# An antibody Fv against a Bacillota VOC domain-containing protein

The starting design is an antibody Fv set against a VOC domain-containing protein from Bacillota.

Target: MISSFEGINLYTKDTAALAKFYAELLGVPVPFEGFGNYDGAKIGFDKGQPGLIIWNENKWGKHTTGVVNLVFSCSSLDETYEQLKARGLDCQPPATMEYGGKEMNFRDPDGNGITLLEGAYC

Starting design: VH: QVHLVQSGSELKKPGASVKVSCKASGYSLTGLAVKWVRQAPGQGLEWMGWINIYTGKPAYAQGFTGRFVFSLDTSVDTAFLEISSLKTEDTGIYYCATETLEYSDGKYGDPTLKEVWGRGTLVTVSS VL: QSVLTQPPSASGTPGQSVNISCSGSSSLSSRSFVYWYQQLPGTAPKLLIYRNNKRASGVPDRFSGSKSDTSASLAISGLRSEDEADYYCATFDVSLDAWLFGGGTKLTVL

A model of the two together, with the target as the first chain:
Amino acid sequence: MISSFEGINLYTKDTAALAKFYAELLGVPVPFEGFGNYDGAKIGFDKGQPGLIIWNENKWGKHTTGVVNLVFSCSSLDETYEQLKARGLDCQPPATMEYGGKEMNFRDPDGNGITLLEGAYC
Amino acid sequence: QVHLVQSGSELKKPGASVKVSCKASGYSLTGLAVKWVRQAPGQGLEWMGWINIYTGKPAYAQGFTGRFVFSLDTSVDTAFLEISSLKTEDTGIYYCATETLEYSDGKYGDPTLKEVWGRGTLVTVSS
Amino acid sequence: QSVLTQPPSASGTPGQSVNISCSGSSSLSSRSFVYWYQQLPGTAPKLLIYRNNKRASGVPDRFSGSKSDTSASLAISGLRSEDEADYYCATFDVSLDAWLFGGGTKLTVL
Repeated sequence: MISSFEGINLYTKDTAALAKFYAELLGVPVPFEGFGNYDGAKIGFDKGQPGLIIWNENKWGKHTTGVVNLVFSCSSLDETYEQLKARGLDCQPPATMEYGGKEMNFRDPDGNGITLLEGAYC
Repeated sequence: QVHLVQSGSELKKPGASVKVSCKASGYSLTGLAVKWVRQAPGQGLEWMGWINIYTGKPAYAQGFTGRFVFSLDTSVDTAFLEISSLKTEDTGIYYCATETLEYSDGKYGDPTLKEVWGRGTLVTVSS
Repeated sequence: QSVLTQPPSASGTPGQSVNISCSGSSSLSSRSFVYWYQQLPGTAPKLLIYRNNKRASGVPDRFSGSKSDTSASLAISGLRSEDEADYYCATFDVSLDAWLFGGGTKLTVL
């Protein structure tokens, strides 16, 4: 029986660099390393929550970018945008989309799509 | 701990060039961007622009779009500022800065912002 | 023209409180964040306050910040001679895609 959503695996040439990017972006520490003899990291907001599991592609295999777009939510996107811009994030300002949601979009260092969403889709 | 070590002071003539270095020591470069700030003698702080750490893309403040070039060499965790065609009005102290997030007691919680500044590089341009 | 305006000087005596103002009718709004820097003579700037009222790492609680829509204030309580420095407000102006610094306030502790 499927019981929960664990997270998303990201495969990269430099796990430290990608983990650093997401830790800085999300304002979270790297709370737990991966498994056994791994070269990876898990980035999440809390223990037991879904997260990003970042793996070394040279060890675990290369995966295609651009198939999945990561979505993170925040309470105030205009304030989040100003904070991230003040820290040097290269991005366009938030916009209201045709479906009525307010979001901003950019890419991580590997070209994976990222959306910051005000509120939630539901 | 991360420190930013800047290159030593420079004495130049008008028309020359200078390249200031800013090296992260202790760990790799932190934050999302390296900021550059100028302070002319007896004057206030002036933001020159920044360079994005993960893309290497520079952005320049108004007034710094011509003779000023930011660059990175991430293999040695060093940011650079190059100033060409130096003028006497370029005389001043040039600072680099980054930022990071600190967590108290190693626990989850709201992080505090920490800025790390280089000690500055004095560039003197005189005839 | 975006400008952050600070008084050029301020003064107080040891143990007193002082406020340093920062105003910017075109550069500050209800959504802006104000930052405060201390610069001791001959040293690099040090971040004191970020995002209006949050103290940076290692900054004593006698430093505090406040902000209204178009103005901000740095409060220093229990003044000490070591607080004698230049103080700058700053903000990131998203319309200019640029950081702006105030002109600075020289604090003298008498």

Numbering runs sequentially along each chain. All structures and outcomes here are computed, not measured.

The heavy chain sits against the target's K20–L25 helix and nearby loops, with heavy-chain E99 pairing with target R87. The light chain lies along the D78–R87 helix. Each step mutates the template, the best design so far.

## Heavy-chain G31S/L32S

Is binding predicted to be tighter or looser after G31S/L32S? Much looser. In CDR-H1, G31 grazes target E24 and R87, while L32 rests on R87. The variant cannot be placed reliably, perhaps because serine crowds the first site or underfills the second.

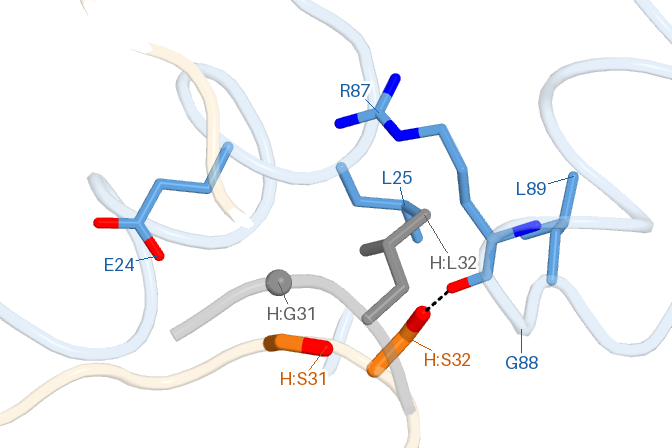
Heavy-chain G31S/L32S near target E24, R87 and L89, with old side chains gray, new ones orange and target residues blue. In every panel, a dashed line is a polar contact in that particular model; some don't hold up in repeat predictions, and the text doesn't count them.

## Heavy-chain G31L/K35P

Would the G31L/K35P variant bind more weakly than the template, or more strongly? More weakly, the prediction says, with no dependable pose. Leucine adds bulk beside target E24. K35 has no steady target contact, but proline could distort its strand.

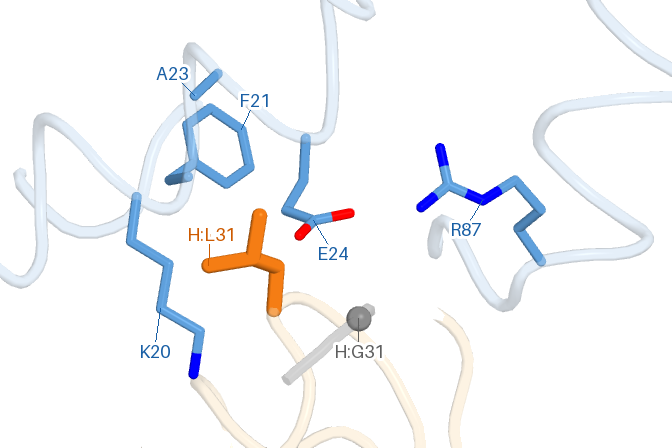
Heavy-chain G31L, overlaid on the template's pose, near target F21, E24 and R87.

## Heavy-chain E99D, light-chain V94T

Does predicted binding rise after E99D/V94T? Yes, and both mutations enter the template. The shorter CDR-H3 acid keeps its salt bridge to target R87. In CDR-L3, threonine retains valine's contact with target Y81 and trades E82 for K85. Heavy-chain Y108 also reaches target F45, and heavy-chain L113 reaches R87. A snugger fit is plausible, though neither mutation can be credited alone.

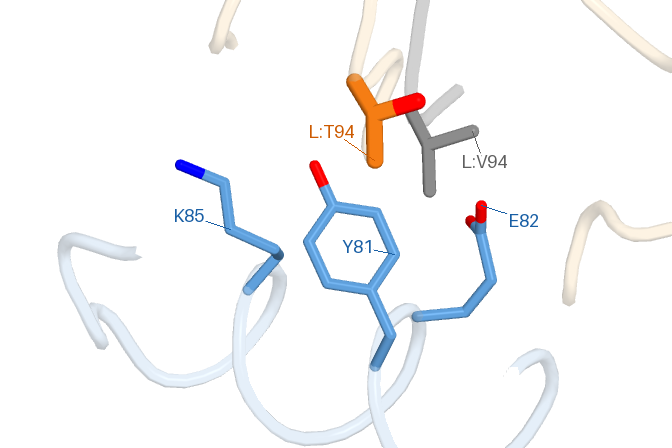
Light-chain V94T beside target Y81, E82 and K85.

## Heavy-chain L101W, light-chain T94Y

How does L101W/T94Y alter modelled recognition of the target? It worsens greatly, and no reliable pose emerges. Heavy-chain L101 fits among target E24, G27 and R87, and light-chain T94 against Y81 and K85. Either site may be too cramped for an aromatic ring.

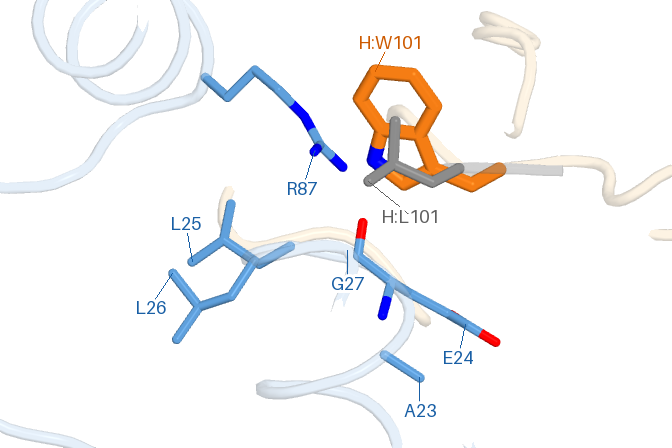
Heavy-chain L101W, overlaid on the template's pose, near target E24, G27 and R87.

## Heavy-chain W50Q/Y108R

What is the expected affinity change for W50Q/Y108R? None to speak of, so the template stands. W50 in CDR-H2 covers target A86, R87 and G88, whereas glutamine only brushes G88. Arginine at 108 keeps target F45 but loses P29. New contacts may compensate: heavy-chain T30 meets target K20, and heavy-chain K35 hydrogen-bonds to the A86 backbone.

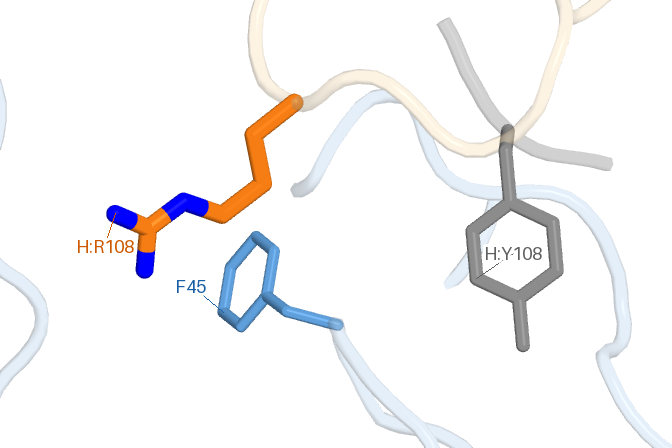
Heavy-chain Y108R beside target F45, with the old binder overlaid on the new pose.

## Heavy-chain L32F/N52Y

Is the target predicted to be bound less tightly after L32F/N52Y? No, more tightly, and this becomes the template. L32 contacts target F21 and L89; phenylalanine adds E24, L25, L84, R87 and G88, apparently filling a largely hydrophobic pocket between the helices. At 52, tyrosine lies against target G88 and D90, where asparagine only skims G88.

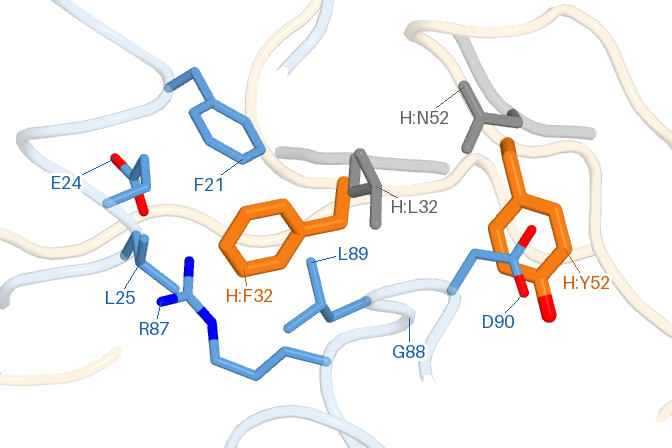
Heavy-chain L32F/N52Y among target F21, L25, R87, G88, L89 and D90.

## Heavy-chain F32I, light-chain W99D

Tighter or looser predicted binding after F32I/W99D? Far looser, with no credible pose. Isoleucine probably cannot fill the pocket as phenylalanine does. Light-chain W99 covers target A86 and hydrogen-bonds to its backbone carbonyl, and aspartate offers neither the ring nor the donor.

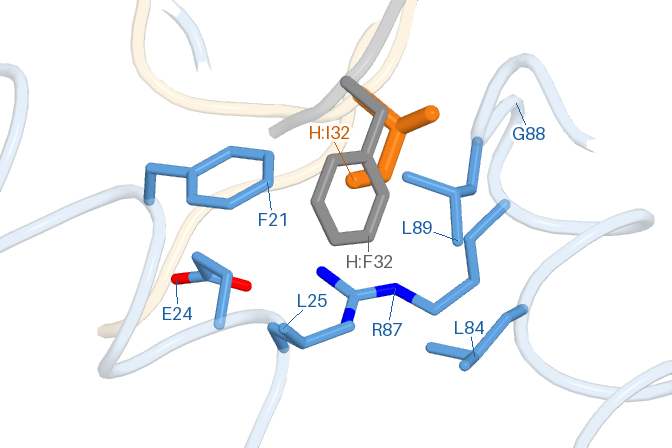
Heavy-chain F32I, overlaid on the template's pose, among target F21, L25, L84 and L89.

## Light-chain S29N/R31K

Would the S29N/R31K variant bind more weakly or more strongly? Probably neither; the prediction is roughly equal, and the template stays. In CDR-L1, neither residue at 29 steadily engages the target. R31 grazes target E82, while lysine forms a salt bridge with D78. That bridge may be too exposed to add much.

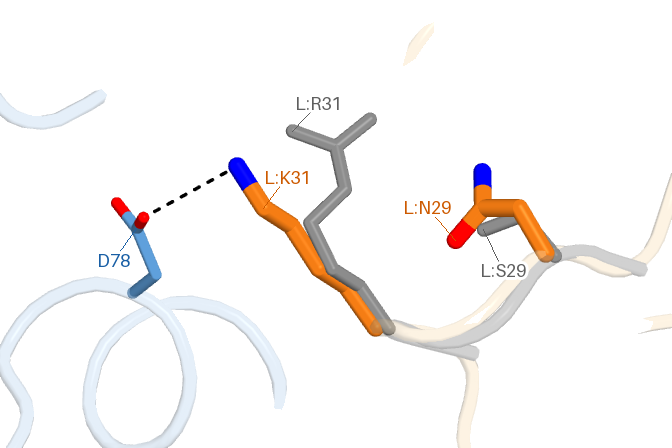
Light-chain S29N/R31K with target D78.

## Heavy-chain Y52N/Y103M, light-chain R31K/L96I

Does predicted binding rise after Y52N/Y103M/R31K/L96I? Yes, and all of these mutations are carried forward. Heavy-chain 52 returns to skimming target G88. Methionine at 103 gives up tyrosine's hydrogen bonds to the target A23 and V28 backbones, only brushing G27 and P29. Light-chain K31 pairs with target D78, and position 96 stays off the interface.

Elsewhere, heavy-chain S28 and L29 gain hydrogen bonds to target K20, and heavy-chain Y54 to the F21 backbone, while the salt bridge from heavy-chain K57 to target D90 goes. The gain may reflect this resettling more than any single mutation.

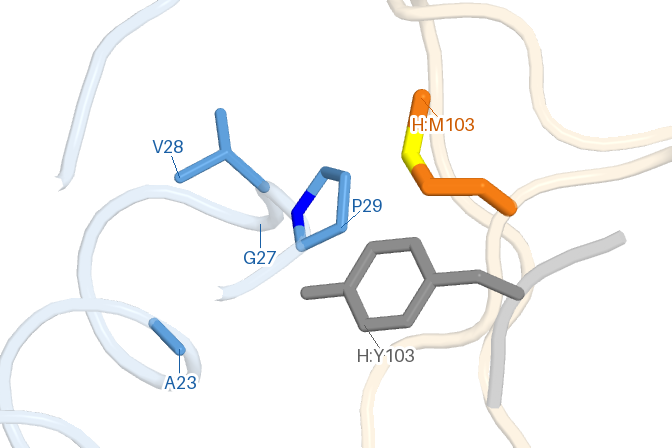
Heavy-chain Y103M beside target A23, G27, V28 and P29.

## Heavy-chain S28T/D99E, light-chain F92Y/W99V

How does S28T/D99E/F92Y/W99V alter modelled recognition? It worsens sharply. Heavy-chain T28 and E99 keep their links to target K20 and R87, and light-chain Y92 still covers K85 and A86. Valine, however, loses tryptophan's hold on A86, and light-chain T94 and D97 both release K85. A loosened CDR-L3 is a likely contributor.

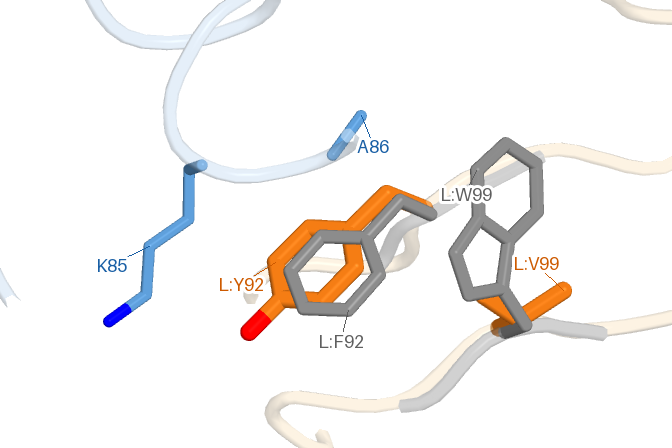
Light-chain F92Y/W99V beside target K85 and A86.

## Heavy-chain G31L/L101Y

What is the expected affinity change for G31L/L101Y? A large decrease, with no trustworthy pose. The template's G31 and L101 both hydrogen-bond to target E24 through their backbones. Larger side chains may prevent so close an approach.

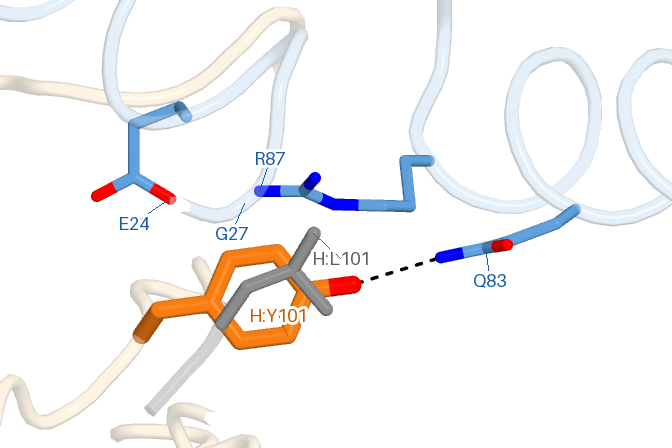
Heavy-chain L101Y near target E24, G27, Q83 and R87.

## Heavy-chain G31N, light-chain F92S

Is the target predicted to be bound less tightly after G31N/F92S? Yes, much less, and the pose becomes uncertain. Asparagine may crowd the backbone contact with target E24, while serine removes the ring that covers target K85 and A86.

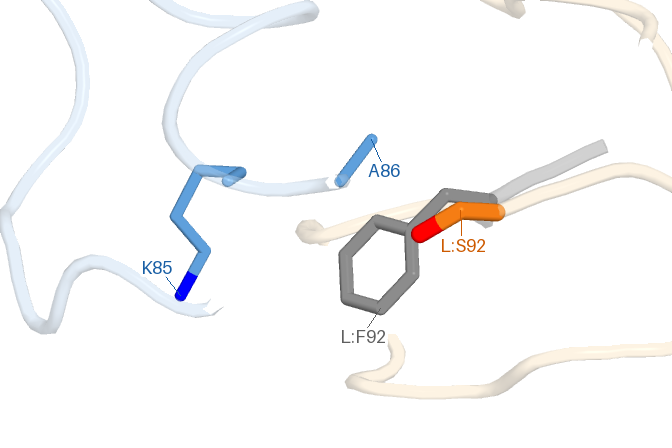
Light-chain F92S, overlaid on the template's pose, near target K85 and A86.

## Heavy-chain Y54R/D99S/T100N, light-chain F33L

Tighter or looser predicted binding after Y54R/D99S/T100N/F33L? Much looser, without a dependable pose. In the template, heavy-chain Y54 lies on target F21 and P109, D99 pairs with R87, and T100 hydrogen-bonds to E24. Light-chain F33 rests on target E79 and E82. Serine cannot form a salt bridge, but too much changes to single out that loss.

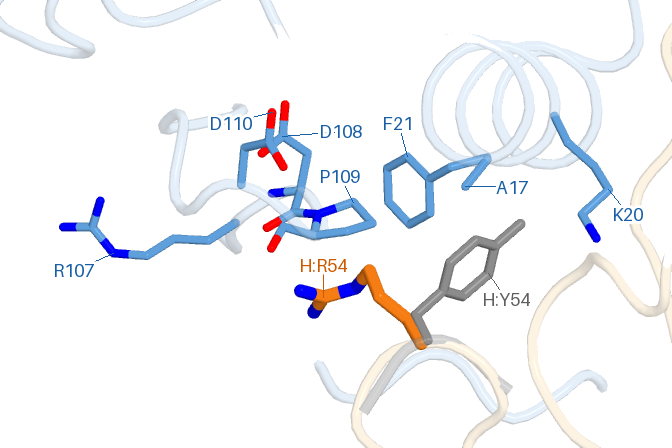
Heavy-chain Y54R, overlaid on the template's pose, near target K20, F21 and P109.

## Heavy-chain F32L/D99E

Would the F32L/D99E variant bind more weakly or more strongly? More weakly, by prediction. Glutamate preserves the salt bridge to target R87, and heavy-chain K57 regains target D90. Leucine, though, reaches only F21 and R87. An underfilled pocket is the likelier explanation, although the longer acid may contribute.

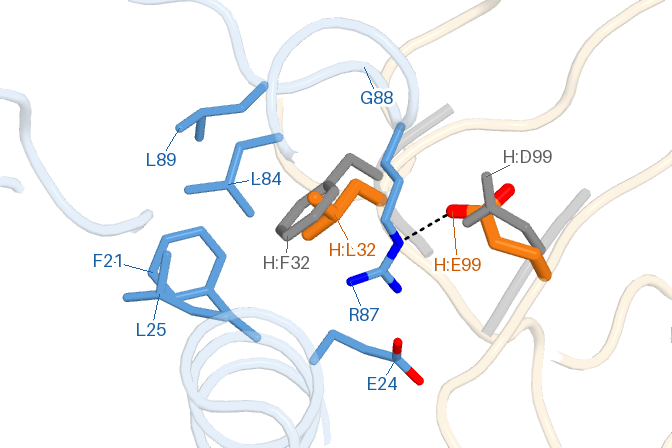
Heavy-chain F32L/D99E with target F21, L25, L84, R87 and L89.

## Heavy-chain A33G, light-chain D97N

Does predicted binding rise after A33G/D97N? No, it falls steeply. Glycine loses alanine's light touch on target R87 and G88, and neutral asparagine gives up the salt bridge to target K85. Heavy-chain W50 also leaves R87, and light-chain T94 leaves K85, suggesting a weaker grip along this helix.

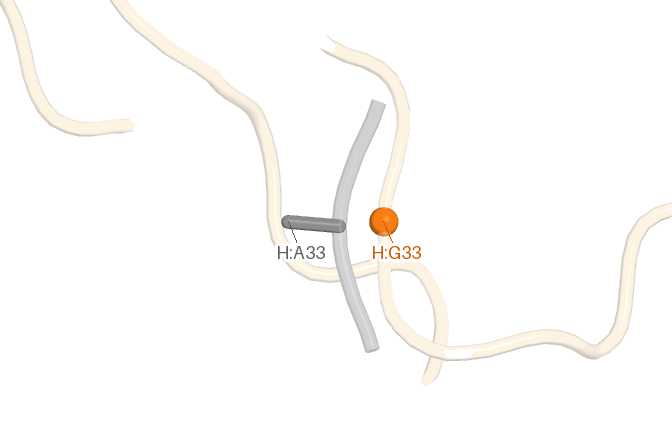
Heavy-chain A33G, with the old binder overlaid on the new pose and no target residue near enough to draw.

## Heavy-chain G31Q/Y108N

How does G31Q/Y108N alter modelled recognition? It becomes far worse. Glutamine loses glycine's backbone hydrogen bond to target E24, and asparagine abandons tyrosine's contacts with target V28, P29, F45 and D46. Heavy-chain S28 and L29 also release target K20, as though CDR-H1 were pushed away. A new hydrogen bond from light-chain T94 to target E82 does not make up for this.

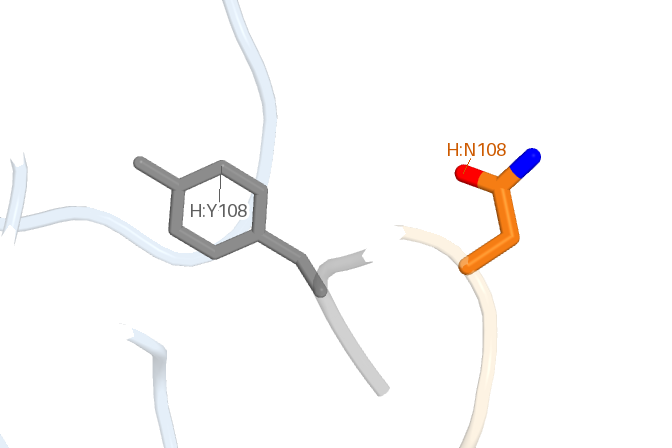
Heavy-chain Y108N, with the old binder overlaid on the new pose and no target residue near enough to draw.

## Heavy-chain A33L/L113G

What is the expected affinity change for A33L/L113G? A large decrease, with no reliable pose. Both original residues only brush target R87, with A33 also near G88, so lost contacts explain little. Leucine may crowd the interface, or glycine may loosen CDR-H3.

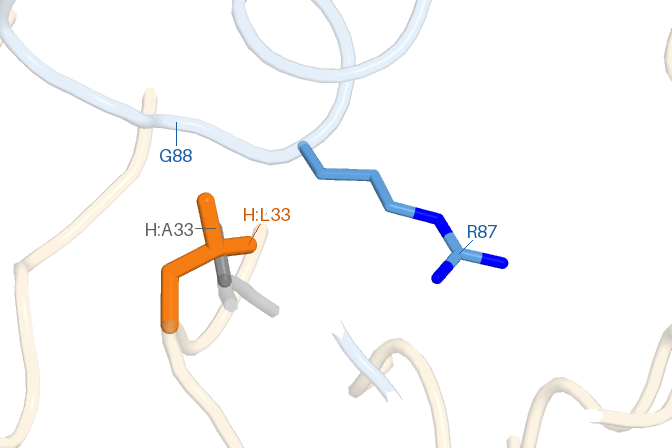
Heavy-chain A33L near target R87 and G88.

## What the target wants

The best design carries heavy-chain L32F/E99D/Y103M and light-chain R31K/V94T/L96I. Its predicted binding is far better than the starting design's, and its interface is modelled with moderate confidence.

Final design: VH: QVHLVQSGSELKKPGASVKVSCKASGYSLTGFAVKWVRQAPGQGLEWMGWINIYTGKPAYAQGFTGRFVFSLDTSVDTAFLEISSLKTEDTGIYYCATDTLEMSDGKYGDPTLKEVWGRGTLVTVSS VL: QSVLTQPPSASGTPGQSVNISCSGSSSLSSKSFVYWYQQLPGTAPKLLIYRNNKRASGVPDRFSGSKSDTSASLAISGLRSEDEADYYCATFDTSIDAWLFGGGTKLTVL

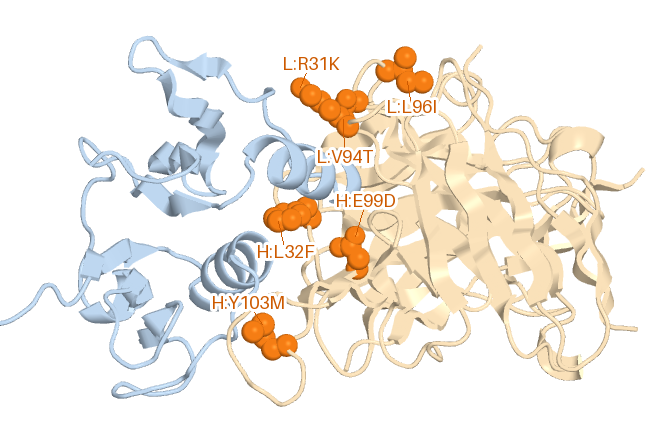
The final complex, with the target pale blue, the binder pale orange and side chains that differ from the start as orange spheres.

On the heavy chain, the predictions favor phenylalanine at 32 to fill the pocket lined by target F21, L25, L84 and L89, and an acid at 99, aspartate in the best design, to pair with R87. They also favor glycine at 31 and leucine at 101, whose backbones bond to target E24, and alanine at 33.

On the light chain, they favor aromatic F92 and W99 over target K85 and A86, a compact threonine at 94, and an acid at 97 facing K85.

Because mutations come in groups, each preference is an inference. The predictions argue against any side chain at heavy-chain 31, added bulk at heavy-chain 33 or 101, a smaller residue at heavy-chain 32, and removing the acids that meet target K85 and R87.